Nanobody design against an HSP20-like chaperone

The target was an HSP20-like chaperone from Chytridiomycota incertae sedis, possibly one domain of the full protein.

Target sequence: MLAPTVLWAQRTNEIFITIDLMDIENPTVNLTAEKLYFQGRSLGKDYEVELKFFNKIDPEASKQSITPRNAFFILIKEEKEKEYWPRLLEAKGKLHYLKTDFGRWKDEDDDDDVPNPMEGLDFSQVS

Starting nanobody, numbered sequentially along the chain: EVQLVESGGGVVQPGGSLRLSCVASRIIYDDDRMAWYRQTPGNQRDWLATIIGETFTRYADSVKGRFTVSRDNAKNTVYLQMNSLRPEDTALYYCRDKYEGYWGQGTLVTVSS

Predicted structure:
Amino acid sequence: MLAPTVLWAQRTNEIFITIDLMDIENPTVNLTAEKLYFQGRSLGKDYEVELKFFNKIDPEASKQSITPRNAFFILIKEEKEKEYWPRLLEAKGKLHYLKTDFGRWKDEDDDDDVPNPMEGLDFSQVS
Amino acid sequence: EVQLVESGGGVVQPGGSLRLSCVASRIIYDDDRMAWYRQTPGNQRDWLATIIGETFTRYADSVKGRFTVSRDNAKNTVYLQMNSLRPEDTALYYCRDKYEGYWGQGTLVTVSS
Repeated sequence: MLAPTVLWAQRTNEIFITIDLMDIENPTVNLTAEKLYFQGRSLGKDYEVELKFFNKIDPEASKQSITPRNAFFILIKEEKEKEYWPRLLEAKGKLHYLKTDFGRWKDEDDDDDVPNPMEGLDFSQVS
Repeated sequence: EVQLVESGGGVVQPGGSLRLSCVASRIIYDDDRMAWYRQTPGNQRDWLATIIGETFTRYADSVKGRFTVSRDNAKNTVYLQMNSLRPEDTALYYCRDKYEGYWGQGTLVTVSS
């Protein structure tokens, strides 16, 4: 199985994750406080990824939106009003498939407004 | 252990320009967050600019349009180009590696007539 390109960004209380696959078929999503597992088929190929988070999220409060363009997740951090995570994953190191979502990125020091990531999307609870 | 070394500070007249450099002891990757701050005596450090990768930049309102952050990954170096300098820009300027949380020693910029 191949690893999909994964884009991510954060806010004080949220993590945004995009699985950059079009027309996802037969998606399997497993979210716990410690990780996100995704598997699916896109354009004739099978993809799989496991993201073991730096810190905990709240699965019950987290949301997903799978569209023909991608699979998008809004993960709610378990601890509120804390410093930004230094990285998405618990393990240090760089992964070729994990990229910064510059369009959604808001630096923790920056006061500028950013677009609403929920605009124009239908969300459901992550299964 | 990661170290950051700032350089390029000095004395400059109002309206002048300086270019600061920050050399890291580690490889800087595309998703690393690097930032510049400054501090005057008795005050907290003020954020100035953040760069992620080579092209994604954000600036504090006080320096927007005057300062430009950039980087050269081949040299593990981050730059701060400062133009149209004012006396209130006089400060100790720090680089920060936001991935590991490290700070440099700082480089002094003095803007005076």

All structures and outcomes described here were computed, and none was tested in the laboratory.

The first candidate combined D31G and D32L in CDR1 with I52H in CDR2, and together they were expected to help. The binder's Asp31 had only grazed the target's Thr100, while Gly31 made no lasting contact, nor did either residue at position 32. Ile52 had rested against the target's Phe102 and Trp105, and His52 kept those partners while also reaching Thr100. A flat, polar ring may suit this aromatic patch, although the gain could not be assigned to any one substitution. This candidate became the parent sequence.

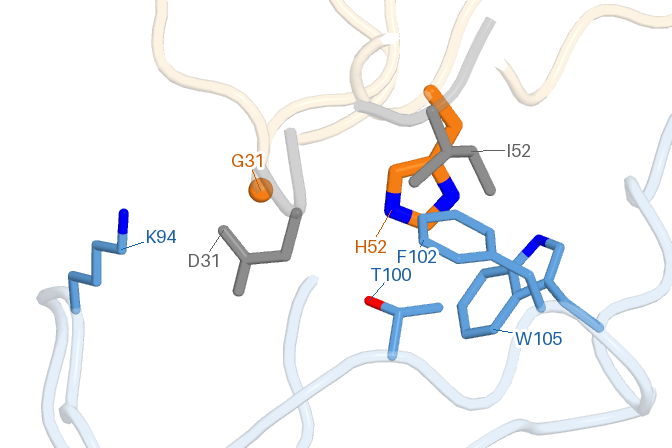
I52H and D31G near the target's Lys94, Thr100, Phe102 and Trp105, with old side chains in gray, new ones in orange and target residues in blue. Dashes in these pictures mark polar contacts in a single prediction; some don't hold up in repeat predictions, and the text doesn't count them.

K98F, in CDR3, was expected to hurt badly. The binder's Lys98 had formed salt bridges with the target's Asp107, Glu108 and Asp109, and had also lain against Glu108. With phenylalanine there, the complex could not be modelled reliably. An uncharged ring cannot pair with clustered carboxylates as a lysine can, which probably explains the loss. The parent sequence stayed as it was.

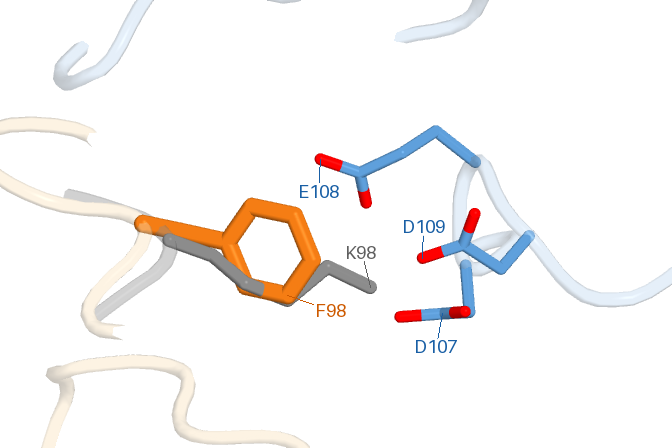
K98F laid onto the parent's pose, beside the target's Asp107, Glu108 and Asp109.

Next came G31L with L32D, a pair that was expected to help and was carried forward. It placed leucine at CDR1 position 31 and restored the original aspartate at 32. Neither position held a steady contact with the target before or after, but the binder's His52 gained a hydrogen bond to the target's Trp105. The effect may have been indirect, perhaps through the shape of CDR1, and the two substitutions were not separated.

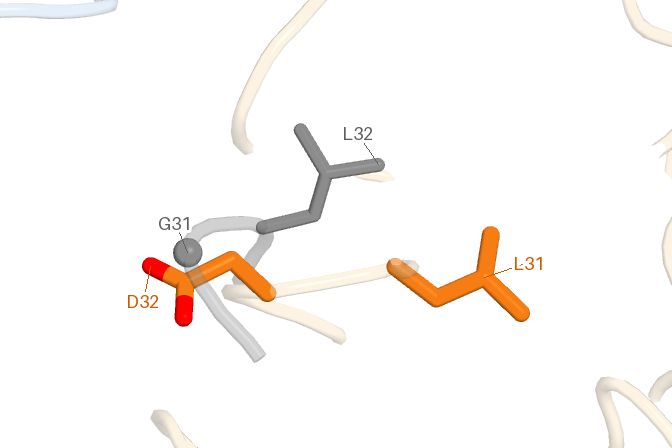
G31L and L32D, with no target residue close enough to be drawn.

Y99R, in CDR3, was also expected to help, and it joined the parent sequence. The binder's Tyr99 had leaned on the target's Pro86 and Arg87, whereas Arg99 touched only Pro86. Elsewhere, salt bridges disappeared between the binder's Arg58 and the target's Asp112, and between the binder's Glu100 and the target's Lys92. The contacts therefore did not explain the gain, though they suggested that those salt bridges were dispensable.

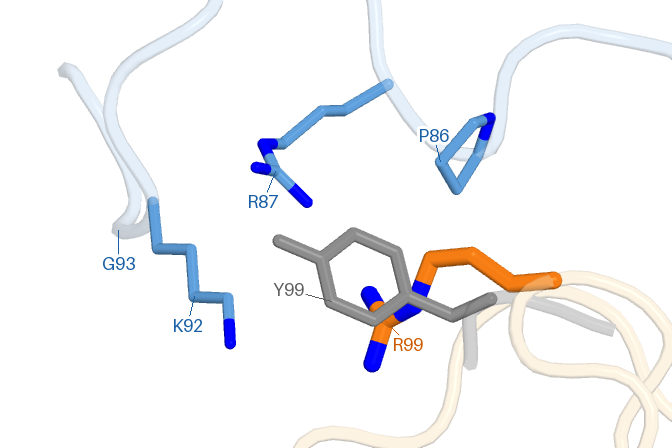
Y99R with the target's Pro86, Arg87, Lys92 and Gly93.

Pairing D30T in CDR1 with F56D in CDR2 was expected to hurt severely. The binder's Asp30 had only brushed the target's Lys94, but Phe56 had packed against the target's Phe102. The candidate had no dependable placement on the target and was dropped. F56D was the likelier cause, since it exchanged an aromatic contact for a negative charge near an acidic stretch of the target, but it was not tested alone.

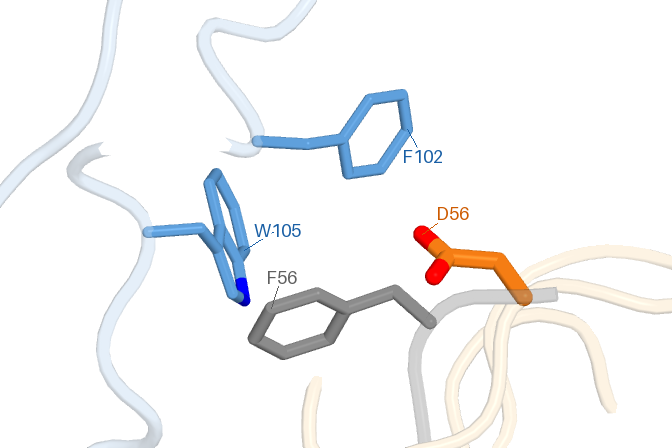
F56D beside the target's Phe102 and Trp105.

E100D was expected to make little difference. The glutamate at this CDR3 position had made only glancing contact with the target's Pro86, and the shorter aspartate did the same. Keeping the charge while trimming a side chain at the margin of the interface apparently mattered little, and the parent sequence retained Glu100.

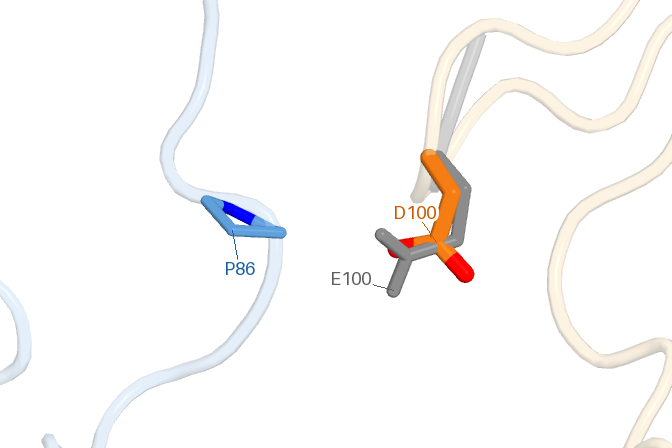
E100D next to the target's Pro86.

H52I, which returned this CDR2 position to its starting residue, was expected to hurt a great deal. Isoleucine still packed against the target's Phe102 and Trp105, but it could not make histidine's hydrogen bond to Trp105. A new salt bridge from the binder's Glu100 to the target's Arg87 did not make up for the change. Because this substitution stood alone, it showed that His52 mattered in this parent sequence, probably by adding a polar contact to its packing. Histidine was kept.

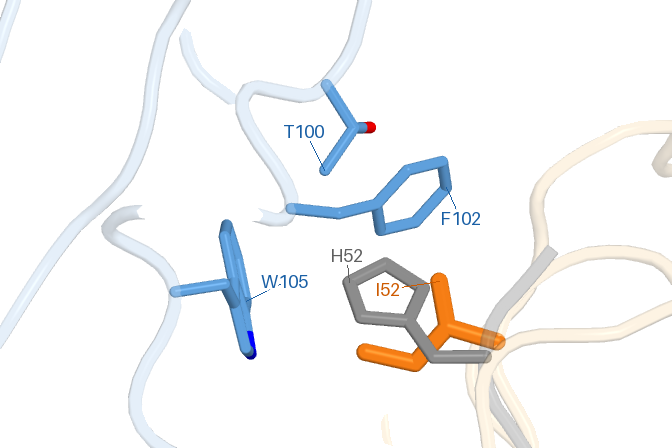
H52I with the target's Thr100, Phe102 and Trp105.

A candidate carrying T50G in CDR2 and E100L in CDR3 was expected to hurt heavily, and was set aside. The binder's Thr50 had both packed against the target's Asp107 and hydrogen bonded to it, while Glu100 had scarcely met Pro86. No convincing complex emerged after the change. Glycine has no side chain to offer a carboxylate, so T50G was the more plausible cause, although a contribution from Leu100 could not be excluded.

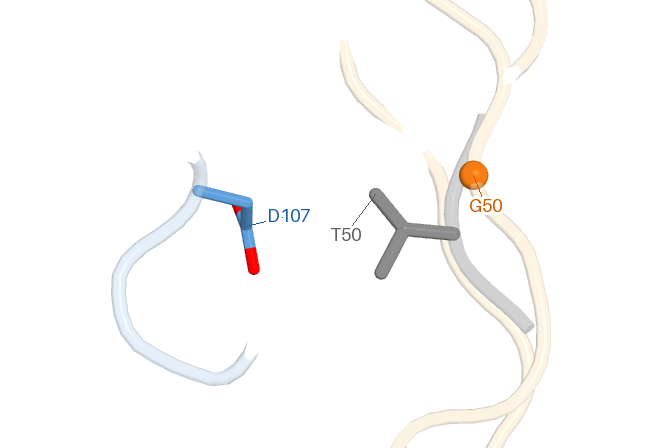
T50G beside the target's Asp107.

D30G and R33S, both in CDR1, were together expected to do serious harm. The binder's Asp30 had been only a marginal neighbour of the target's Lys94. Arg33, in contrast, had lain against the target's Trp105 and formed a salt bridge with Glu108. Arginine suits such a spot because its flat, charged end can rest on an aromatic ring while pairing with an acid. Serine is too short and uncharged to do this, which may be why the candidate found no reliable position. Neither substitution was kept.

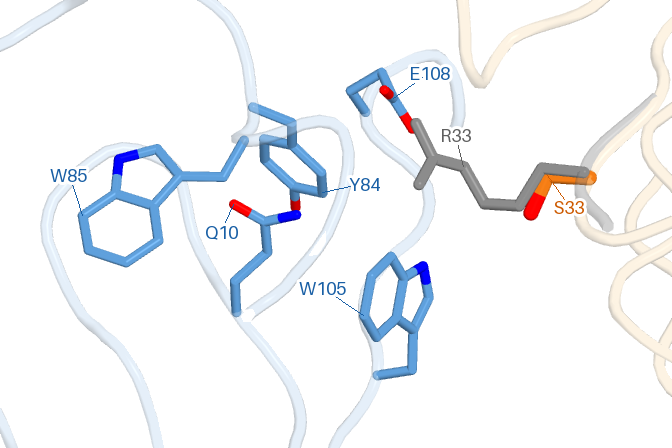
R33S laid onto the parent's pose, near the target's Tyr84, Trp85, Trp105 and Glu108.

Combining R33M in CDR1 with H52G and F56L in CDR2 was expected to hurt sharply. In the parent sequence, Arg33 had engaged the target's Trp105 and Glu108, His52 had engaged Phe102 and Trp105, and Phe56 had rested on Phe102. The candidate gave up a positive charge and both rings, and its placement became uncertain. With so much altered around one aromatic patch, the damage could not be apportioned, and the parent sequence stood.

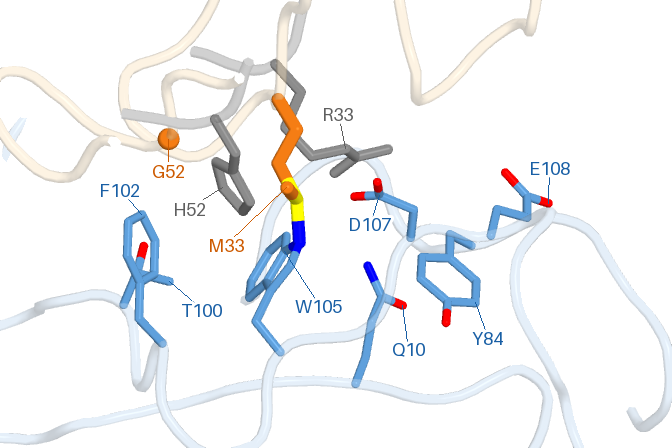
R33M and H52G with the target's Phe102, Trp105, Asp107 and Glu108.

The set R33G, H52F and K98H was likewise expected to hurt greatly. Glycine removed the binder side chain that had bridged the target's Trp105 and Glu108. Phenylalanine kept a ring at position 52 but could not hydrogen bond to Trp105. Histidine, shorter than lysine and mostly neutral, was a doubtful partner for Asp107, Glu108 and Asp109. Any of these might account for the lack of a credible complex, and the candidate was discarded.

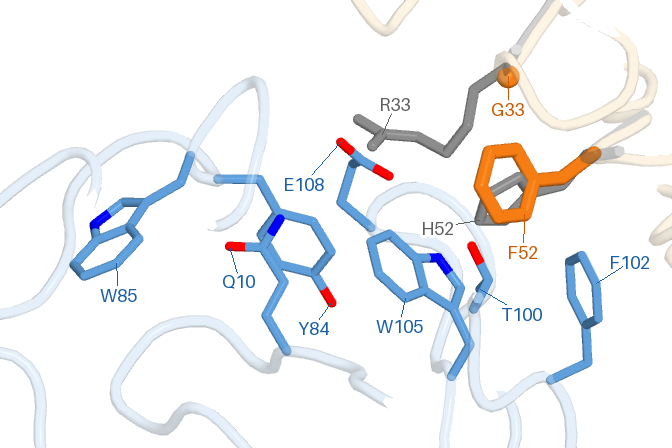
H52F and R33G laid onto the parent's pose, near the target's Phe102, Trp105 and Glu108.

Two CDR2 substitutions, T50V and F56G, were expected to hurt markedly and were not adopted. Valine resembles threonine in shape but lacks the hydroxyl, so it could not reproduce the binder's side-chain hydrogen bonding to the target's Asp107. Glycine at 56 removed the ring that had met the target's Phe102. The candidate could not be placed with confidence, and either loss might have been responsible.

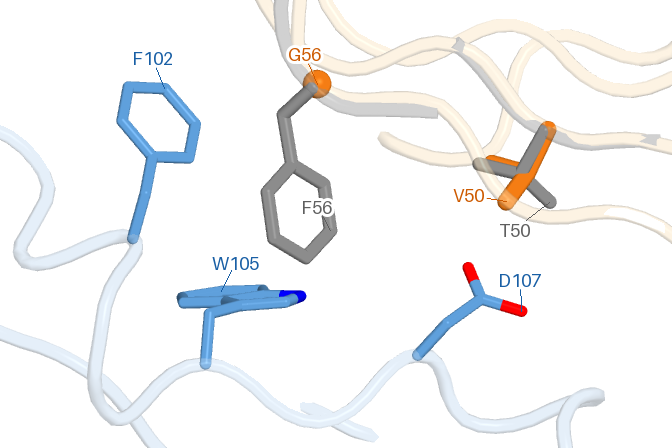
T50V and F56G laid onto the parent's pose, with the target's Phe102, Trp105 and Asp107.

With R99V, no real change was expected. Valine sat against the target's Pro86 just as arginine had. Since a small hydrocarbon side chain did about as well, the earlier benefit of Y99R probably did not depend on positive charge, and may have come from removing the tyrosine. Arg99 remained in the parent sequence.

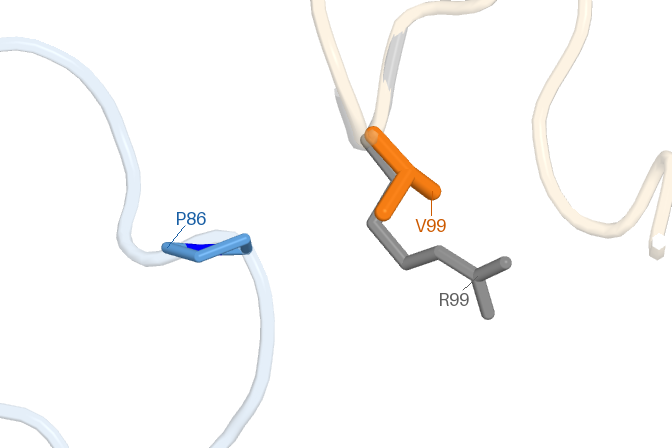
R99V against the target's Pro86.

R33M on its own was expected to hurt badly. Methionine is long and can pack against an aromatic ring such as the target's Trp105, but it cannot replace arginine's salt bridge with Glu108, and no trustworthy complex was obtained. Length and hydrophobicity thus seemed insufficient at this CDR1 position. This substitution alone could also have accounted for the earlier result with H52G and F56L, leaving their own effects unknown. Arginine stayed.

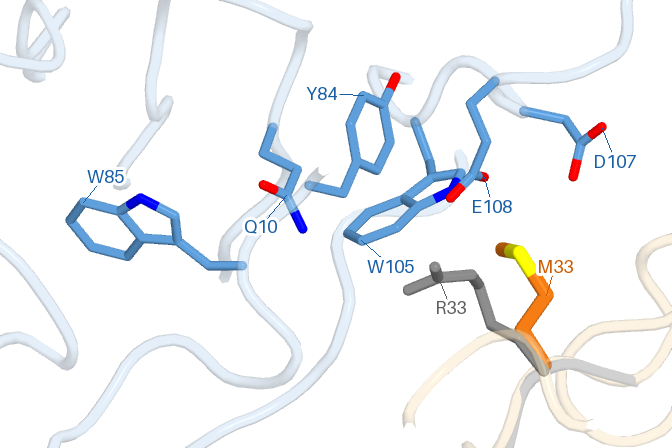
R33M laid onto the parent's pose, near the target's Trp105, Asp107 and Glu108.

For R33E with F56M, the expected harm was again large. Glutamate put a negative charge where the binder's Arg33 had paired with the target's Glu108 and rested on Trp105, and methionine replaced the ring that had touched Phe102. The candidate had no well-defined position and was rejected. Charge repulsion was a reasonable explanation, so little could be concluded about methionine at 56.

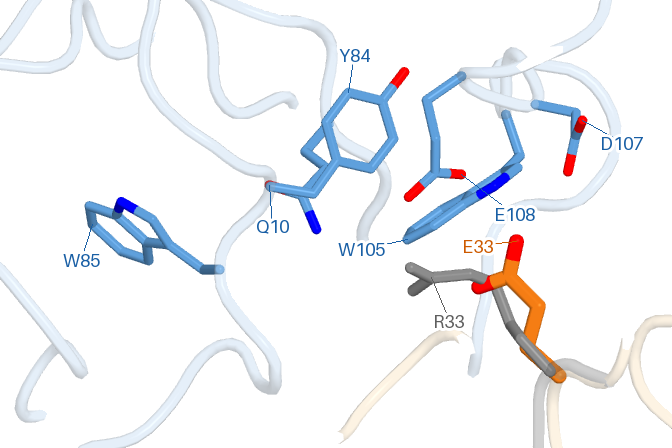
R33E laid onto the parent's pose, near the target's Trp105, Asp107 and Glu108.

F56W was expected to help. In the parent sequence, Phe56 in CDR2 had packed only against the target's Phe102. Trp56 kept that contact, extended to Trp105 and Asp107, and formed a hydrogen bond to the backbone of Phe102. Tryptophan offers a broader ring system together with an NH donor, and both features probably suited this partly aromatic, partly polar surface. The candidate became the new parent sequence.

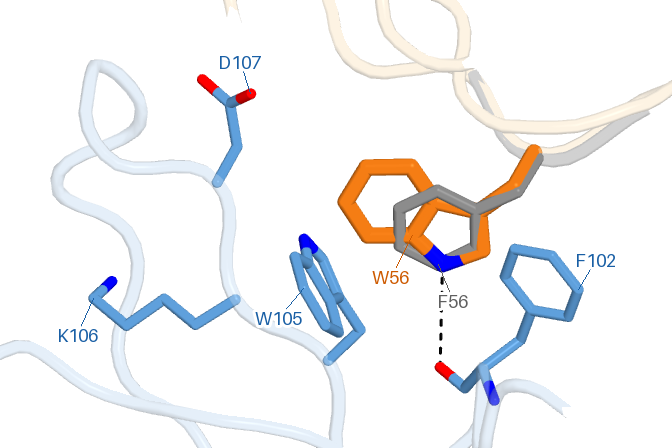
F56W with the target's Phe102, Trp105, Lys106 and Asp107.

R33A was expected to hurt severely, even with Trp56 in place. Alanine kept no steady contact with the target, so the packing on Trp105 and the salt bridge with Glu108 were both lost. The binder's Lys98 also lost its salt bridge with Glu108, which suggested that Arg33 helped hold that acid in position for another partner. The parent sequence was unchanged.

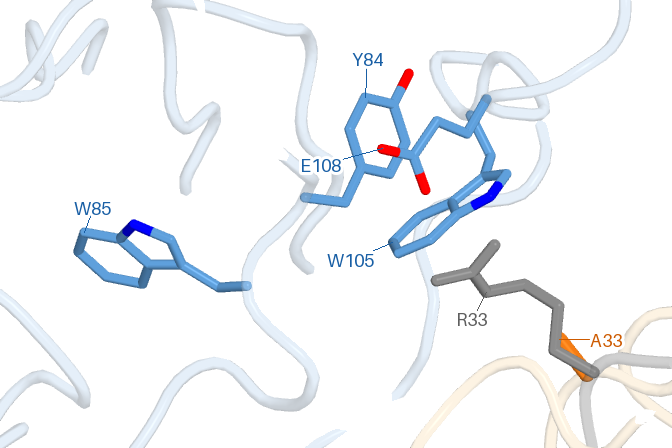
R33A near the target's Tyr84, Trp85, Trp105 and Glu108.

Together, H52Y, K98Y and R99K were expected to hurt a great deal, and they were not carried forward. Tyrosine brought a larger ring to the site where the binder's His52 had met the target's Phe102 and Trp105. Another tyrosine removed the charge with which Lys98 had paired with Asp107, Glu108 and Asp109, while lysine was a mild replacement for Arg99 beside Pro86. The complex could not be predicted with confidence. The earlier K98F result pointed toward position 98, but the substitutions were not isolated.

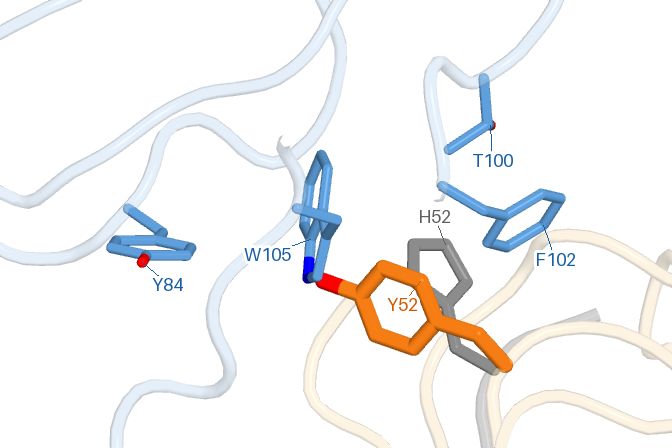
H52Y laid onto the parent's pose, with the target's Tyr84, Thr100, Phe102 and Trp105.

The best design overall was the candidate that introduced F56W. It differed from the starting nanobody by D31L, I52H, F56W and Y99R, was predicted to be far better, and had a confidently modelled interface.

Final sequence: EVQLVESGGGVVQPGGSLRLSCVASRIIYDLDRMAWYRQTPGNQRDWLATIHGETWTRYADSVKGRFTVSRDNAKNTVYLQMNSLRPEDTALYYCRDKREGYWGQGTLVTVSS

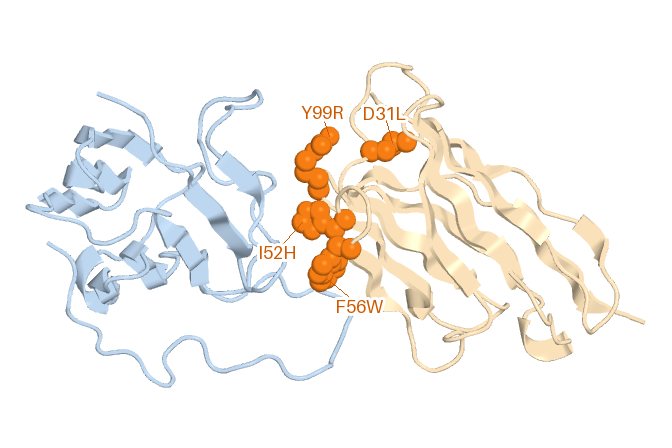
The whole final complex, with the target in pale blue, the binder in pale orange and the side chains that differ from the start as orange spheres.

The predictions favored a binder that met two neighbouring features of the target's loops, the aromatic pair Phe102 and Trp105 and the acidic run from Asp107 to Asp110. Against the aromatic pair, they favored rings that could also hydrogen bond, with histidine preferred to isoleucine at binder position 52 and tryptophan to phenylalanine at 56. Against the acids, they favored long, positively charged side chains, with Arg33 spanning the target's Trp105 and Glu108, and Lys98 pairing with Asp107, Glu108 and Asp109.

The binder's Thr50 supplied a hydrogen bond to Asp107 and seemed worth keeping, though it was only ever changed in combination. The binder's Tyr37 hydrogen bonded to Asp109, Trp47 packed on Asp109 and Asp110, and Arg58 formed a salt bridge with Asp110, but none of these was varied. There was more freedom near the target's Pro86, where arginine or valine served at binder position 99 and either acid at 100. Leu31 with Asp32 was favored without steady target contact. Above all, the predictions argued against losing the positive charge at 33 or 98, or trading His52 for a side chain that could only pack.